Student: How does a binder grip a sheet of exposed greasy side chains mixed with charged ones, where burying a polar group without a partner is costly? The target is an actinomycete protein of the polyketide cyclase/dehydrase and lipid transport family.

Target: MPKNLEATVDILAAPERVWQIVSDLSRMPEFSPMTRKMIPLGTPKAGTWTVNWNKDGWKVWPTSSRIVRFEPEREFAFRMNENGTTWSFTLEPIANGTRLTERRDVSAGVRWPVRKVIDTVLGGEPAFEENLLDGMKKTLAAIKAAAEAA

Starting 66-residue minibinder: SRDEAVREATEEFNRLLDAAPSDEEVVTLSMEFFAKAIRDFGLSREDAWAIVVQSIGDYAERKARQ

A model of the two together, with the target as the first chain:
Amino acid sequence: MPKNLEATVDILAAPERVWQIVSDLSRMPEFSPMTRKMIPLGTPKAGTWTVNWNKDGWKVWPTSSRIVRFEPEREFAFRMNENGTTWSFTLEPIANGTRLTERRDVSAGVRWPVRKVIDTVLGGEPAFEENLLDGMKKTLAAIKAAAEAA
Amino acid sequence: SRDEAVREATEEFNRLLDAAPSDEEVVTLSMEFFAKAIRDFGLSREDAWAIVVQSIGDYAERKARQ
Repeated sequence: MPKNLEATVDILAAPERVWQIVSDLSRMPEFSPMTRKMIPLGTPKAGTWTVNWNKDGWKVWPTSSRIVRFEPEREFAFRMNENGTTWSFTLEPIANGTRLTERRDVSAGVRWPVRKVIDTVLGGEPAFEENLLDGMKKTLAAIKAAAEAA
Repeated sequence: SRDEAVREATEEFNRLLDAAPSDEEVVTLSMEFFAKAIRDFGLSREDAWAIVVQSIGDYAERKARQ
């Protein structure tokens, strides 16, 4: 059964700078290994639709989402239409910068439609979930690097 | 030719976007047209991706100005 995933990084940059990077969806491909493009349909805010292009090796496929929370310097969250998972970035001020947390939330009573494929083809749920978590950590590391570059 | 297929697919997608009644329909068209560009226009995934991304980007910029 898919579970909520979470990864956290501490960044030596103010929440305003981290927000400017995280909320710029045009830069998401720089940070997320599985994202090729993410385009909001209009100014990003709660309710804005996005059209996304994803990659995994040679495979490229579209998905869509809706921004569900867009709170400057605090949180950016979007819900994937195809499977109902919610992805979020949460910013917390800390003494020397910003604590940035990325989450994938599956709790909203929406089933994971690829569960059977995960169990049969991709080496089961634990291996698939471990790959996602690794990707989340890479995304956070890339955001940290961009925010800390002078 | 490839260039002709790209042009024709782009024109078709823009016509569909111009007729779309909502952002939800624009999202649906984006998903459907990516597949259509490959199957019906014989385009590579790269060309199909480029067409849809460019036209959706243009749509998104127009939307942001409203």

Tutor: Its second and third helices lie across the target's strands and nearby loops. Every structure and effect here comes from comparing computed models, not from measurement. The best design so far is our template.

Student: Binder Val27 rests on target Trp49. Does Val27Ala weaken or strengthen the predicted association?

Tutor: Neither, so the template stays. Alanine only grazes target Leu41, Trp49, Val51 and Ser64, while binder Met31 picks up target Glu82. Valine's bulk seems dispensable.

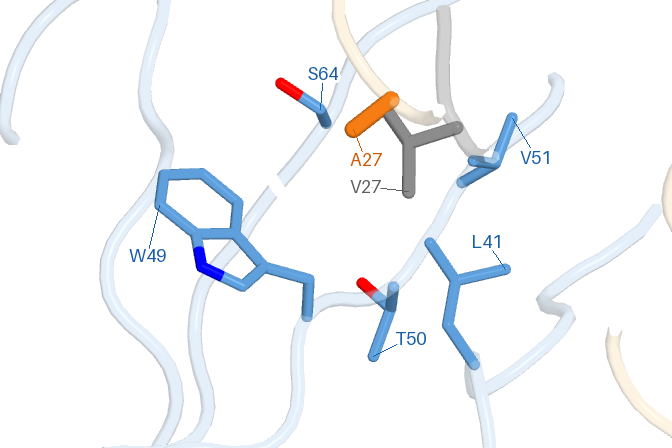
Val27Ala near target Leu41, Trp49 and Val51, with the old side chain gray, the new one orange and target residues blue. Dashes in these pictures mark polar contacts in a single prediction; the text counts only contacts that most of the models share.

Student: Binder Ile56 lies against target Ile39 and Val51. Is the Ile56Leu variant a stronger binder?

Tutor: No, it is predicted to be equivalent, and isoleucine stays. Leucine keeps those partners and adds target Leu41 and Trp53, but either greasy shape seems adequate.

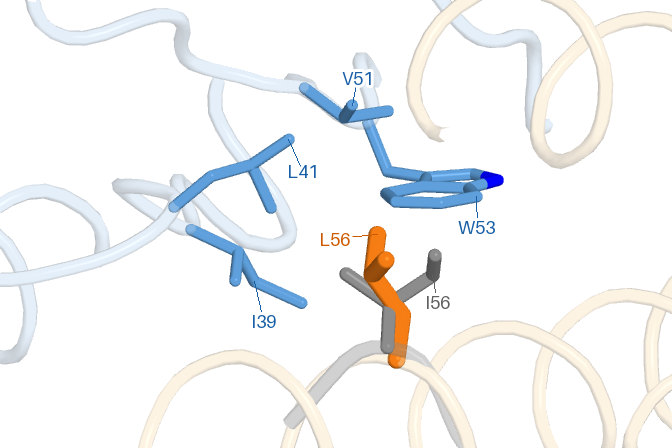
Ile56Leu with target Ile39, Leu41, Val51 and Trp53.

Student: Binder Ala60 meets target Leu41. Would Ala60Leu be expected to raise or lower binding?

Tutor: Lower it, most likely. The variant finds no reliable placement, perhaps because leucine needs more room than this spot offers.

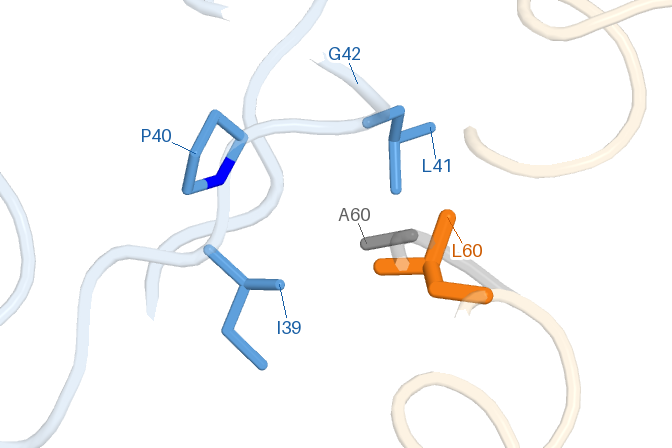
Ala60Leu beside target Ile39, Pro40, Leu41 and Gly42.

Student: Binder Val53 touches target Lys37 and Trp53. Tell me whether Val53Thr leaves binding better or worse.

Tutor: Far better in the prediction, and this becomes the template. Threonine still touches Lys37 and now hydrogen-bonds to target Trp53. Binder Met31 also gains target Ser64, and binder Phe34 gains target Trp53. Threonine is shaped like valine, so it probably adds a polar bond without disturbing the fit.

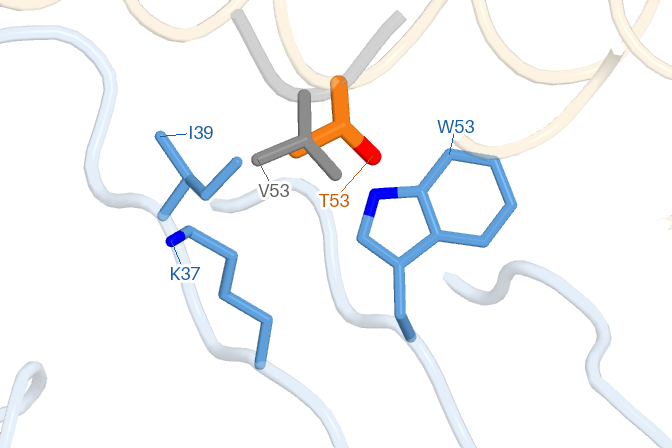
Val53Thr with target Lys37, Ile39 and Trp53.

Student: Binder Asp23 sits against target Leu41 and Trp49. Assume Asp23Tyr is introduced. Is binding predicted to drop?

Tutor: Yes, sharply, and no dependable bound arrangement emerges. Despite the greasy neighbors, something about aspartate's shape or charge seems to matter.

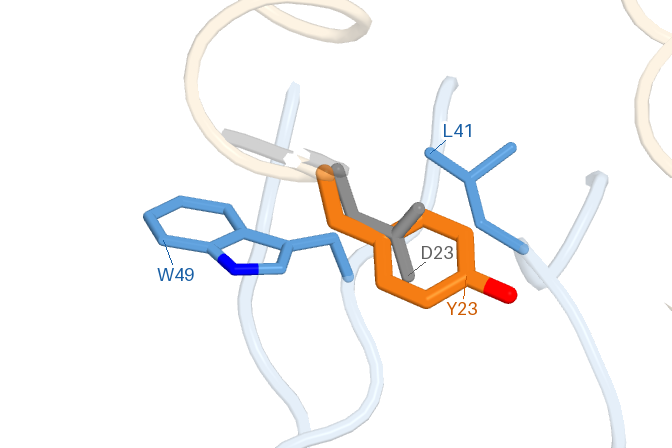
Asp23Tyr laid onto the template's pose, near target Leu41 and Trp49.

Student: Does Ala60Tyr, at the binder alanine touching target Leu41, weaken or strengthen the association?

Tutor: It is predicted to weaken it greatly. The binder's position becomes uncertain, again suggesting too little room.

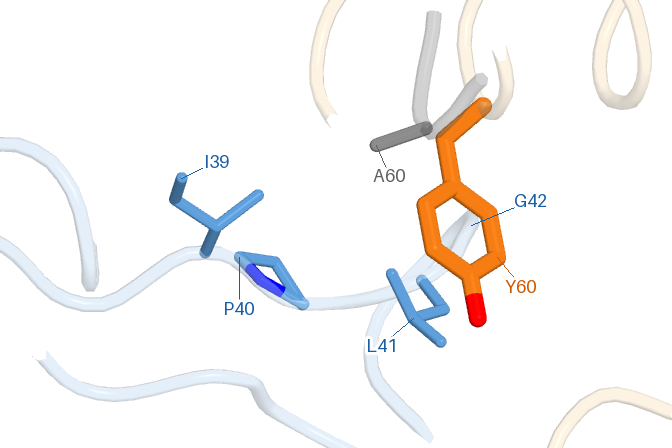
Ala60Tyr laid onto the template's pose, beside target Pro40, Leu41 and Gly42.

Student: Take that same contact with target Leu41, now that the template carries Thr53. Is the Ala60Leu variant stronger?

Tutor: No, far weaker in the model. Leucine reaches Leu41, but binder Asp23 loses target Trp49, binder Met31 loses target Ser64, and binder Ile56 loses target Ile39. The extra bulk may prop the surfaces apart.

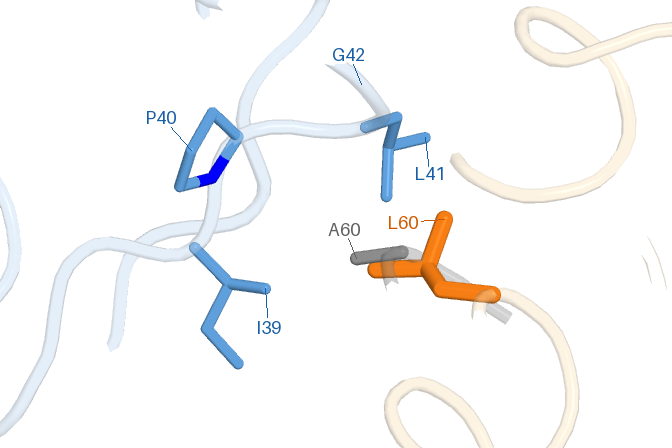
Ala60Leu in the Thr53 template, with target Ile39, Leu41 and Gly42.

Student: Binder Phe34 covers target Trp53, Trp61 and Pro62. Would Phe34Ala raise or lower expected binding?

Tutor: Lower it, most likely. Alanine makes no lasting contact. Binder Trp49 gains target Pro62 but leaves target Arg36. Binder Glu46 loses its salt bridge to that arginine, and binder Arg45 its hydrogen bond to the backbone of target Val60. The ring may steady this whole region.

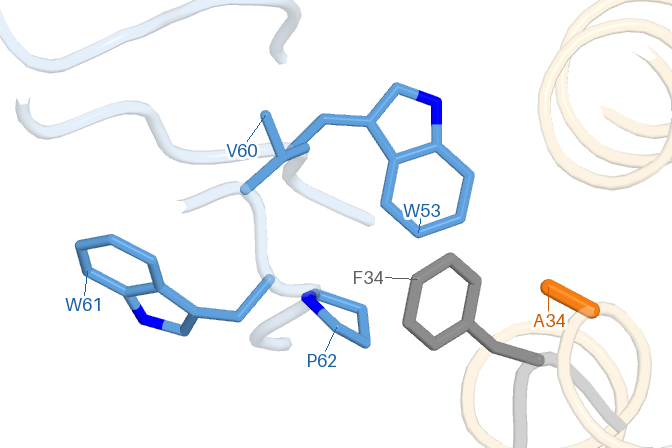
Phe34Ala with target Trp53, Val60, Trp61 and Pro62.

Student: Binder Glu24 leans on target Trp49. Tell me whether Glu24Asp leaves binding better or worse.

Tutor: Much worse, by prediction. Aspartate has the same charge and still touches that tryptophan, so the contacts don't explain the loss.

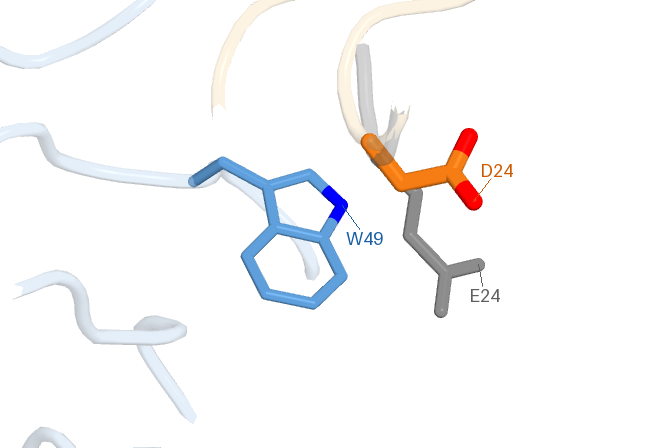
Glu24Asp beside target Trp49.

Student: Binder Thr53 touches target Lys37 and hydrogen-bonds to target Trp53. With Thr53Ile, is binding predicted to drop?

Tutor: Yes, steeply. The binder shifts, isoleucine merely brushes target Ile39 and Trp53, and binder Met31 loses target Ser64. Like valine, isoleucine lacks a hydroxyl, which supports the inference that the hydrogen bond matters.

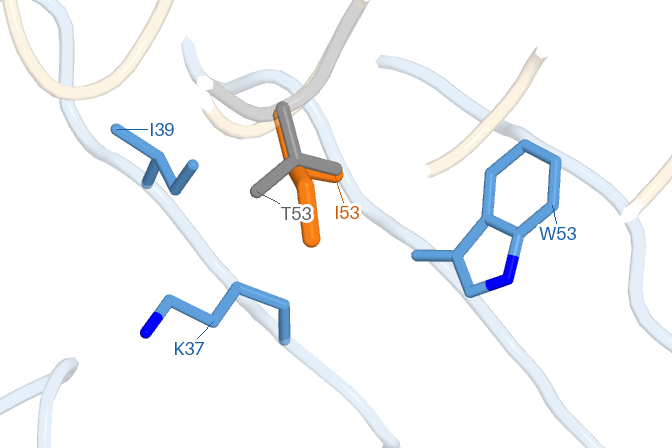
Thr53Ile with target Lys37, Ile39 and Trp53.

Student: Does Phe34Tyr, at the binder ring over target Trp53, Trp61 and Pro62, weaken or strengthen the association?

Tutor: Neither in the model, so phenylalanine stays. Tyrosine keeps Trp53 and Pro62, gives up Trp61 and hydrogen-bonds to the backbone of target Val60. The shared ring probably does the work, since the new bond brings no evident gain.

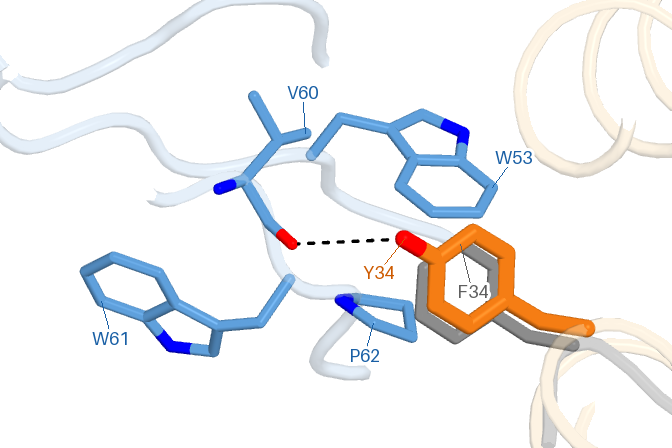
Phe34Tyr with target Trp53, Val60, Trp61 and Pro62.

Student: Return to binder Asp23, against target Leu41 and Trp49. Is the Asp23Ala variant a stronger binder?

Tutor: No, it is predicted to be far weaker, with no trustworthy placement. Small and large replacements both suffer, so crowding alone is an unlikely cause. Aspartate's carboxylate may matter, though its contacts don't show how.

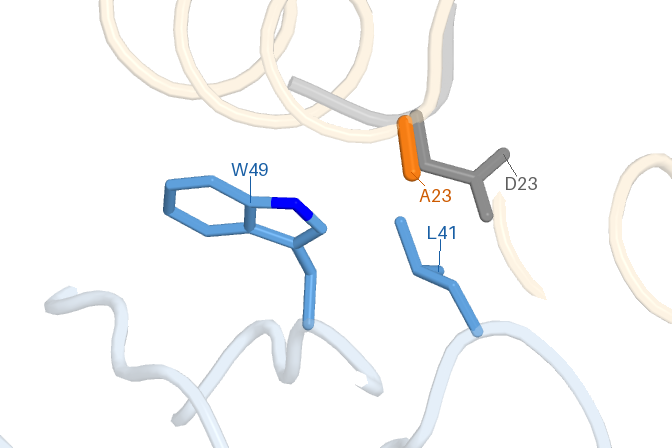
Asp23Ala laid onto the template's pose, near target Leu41 and Trp49.

Student: Would Phe34Leu, at the binder's contact with target Trp53, Trp61 and Pro62, raise or lower expected binding?

Tutor: Lower it, most likely by a lot. Leucine retains only Pro62, and binder Met31 loses target Ser64. A flat ring apparently spans this patch as a branched chain cannot, though why leucine fares worse than alanine is unclear.

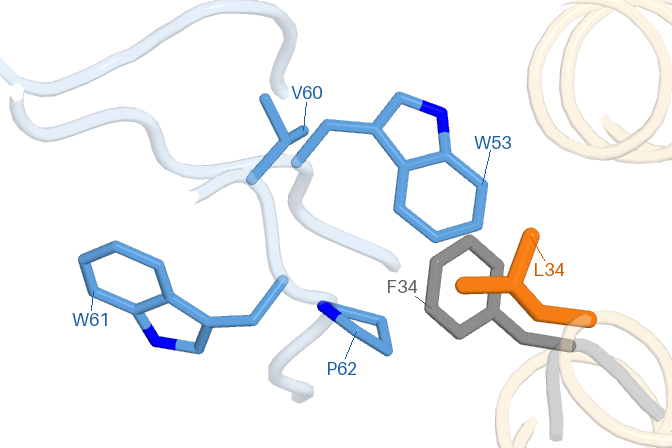
Phe34Leu with target Trp53, Trp61 and Pro62.

Student: Binder Ile56 contacts target Ile39 and Val51. Tell me whether Ile56Gln leaves binding better or worse.

Tutor: Far worse in the prediction, which settles on no convincing complex. Since leucine is tolerated, the likely trouble is a polar amide among hydrocarbon side chains.

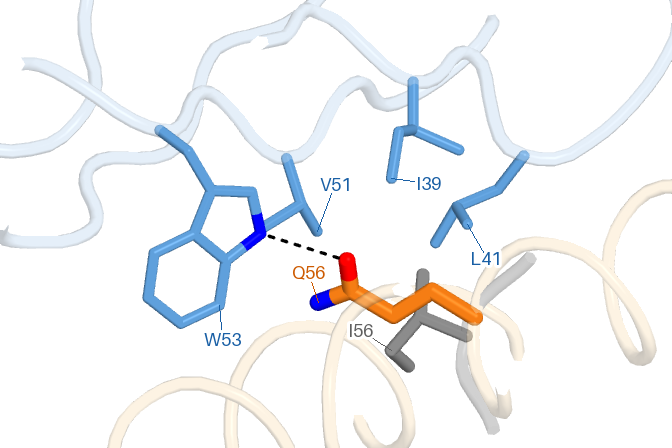
Ile56Gln with target Ile39, Leu41, Val51 and Trp53.

Student: Binder Lys63 lies along target Leu41 and Gly42. Assume Lys63Asn is introduced. Is binding predicted to drop?

Tutor: Yes, heavily. Asparagine hydrogen-bonds to the backbone of Leu41, but that apparently cannot make up for lysine's long chain against the loop, or perhaps its charge.

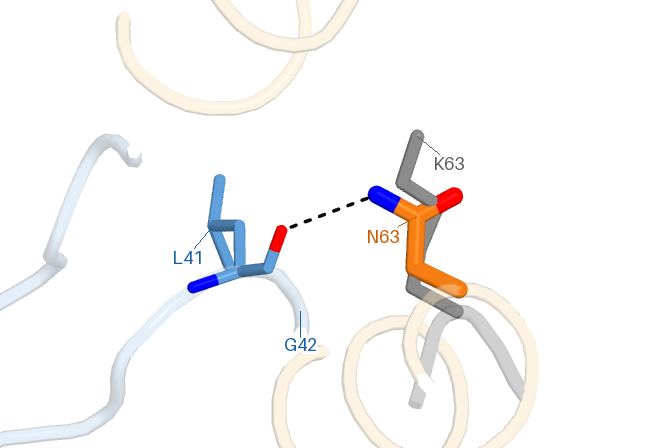
Lys63Asn beside target Leu41 and Gly42.

Student: The binder's own Trp49 touches target Arg36, Trp53 and Val60. Does Trp49Met weaken or strengthen the association?

Tutor: It is predicted to strengthen it, and this becomes the template. Methionine keeps the same partners, while binder Thr53 gains target Ile39. A slimmer, flexible side chain may let the helix settle more snugly.

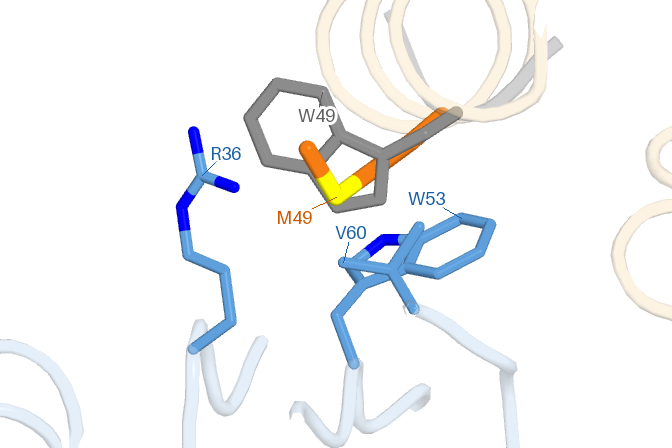
Trp49Met with target Arg36, Trp53 and Val60.

Student: Which design comes out best overall?

Tutor: The one carrying Val53Thr and Trp49Met, which has a confidently modelled interface and is predicted to bind far better than the start.

Final sequence: SRDEAVREATEEFNRLLDAAPSDEEVVTLSMEFFAKAIRDFGLSREDAMAIVTQSIGDYAERKARQ

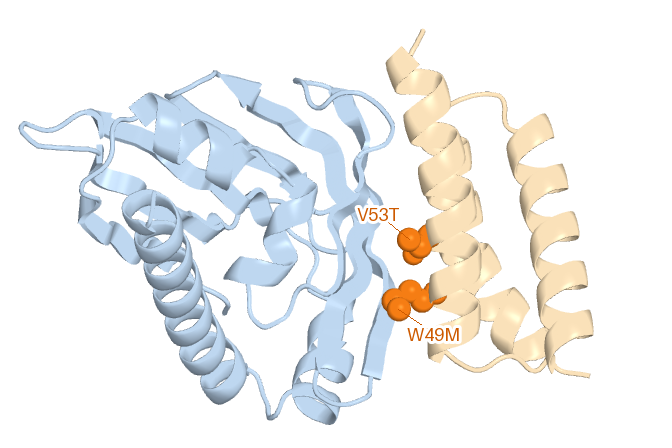
The whole final complex, with the target pale blue, the binder pale orange and the side chains that differ from the start as orange spheres.

Student: So what does this target want from a binder?

Tutor: Around target Trp53, the predictions favor threonine at binder position 53 for a hydrogen bond, phenylalanine or tyrosine at 34, and methionine over tryptophan at 49. Over target Ile39 and Val51 they favor isoleucine or leucine at binder 56. By the target's Leu41 loop they favor little alanine at binder 60 and long lysine at 63. Beside target Trp49 they favor keeping binder Asp23 and Glu24, while binder 27 can be valine or alanine. Binder Met31, Arg45 and Glu46 also make contacts, but no variant tests them.

In the binder, the models argue against bulk at 60, a polar amide at 56, a purely greasy side chain at 53, losing the ring at 34, and shortening 24 or 63. An added hydrogen bond seems to pay only where the surrounding fit survives, and not always then.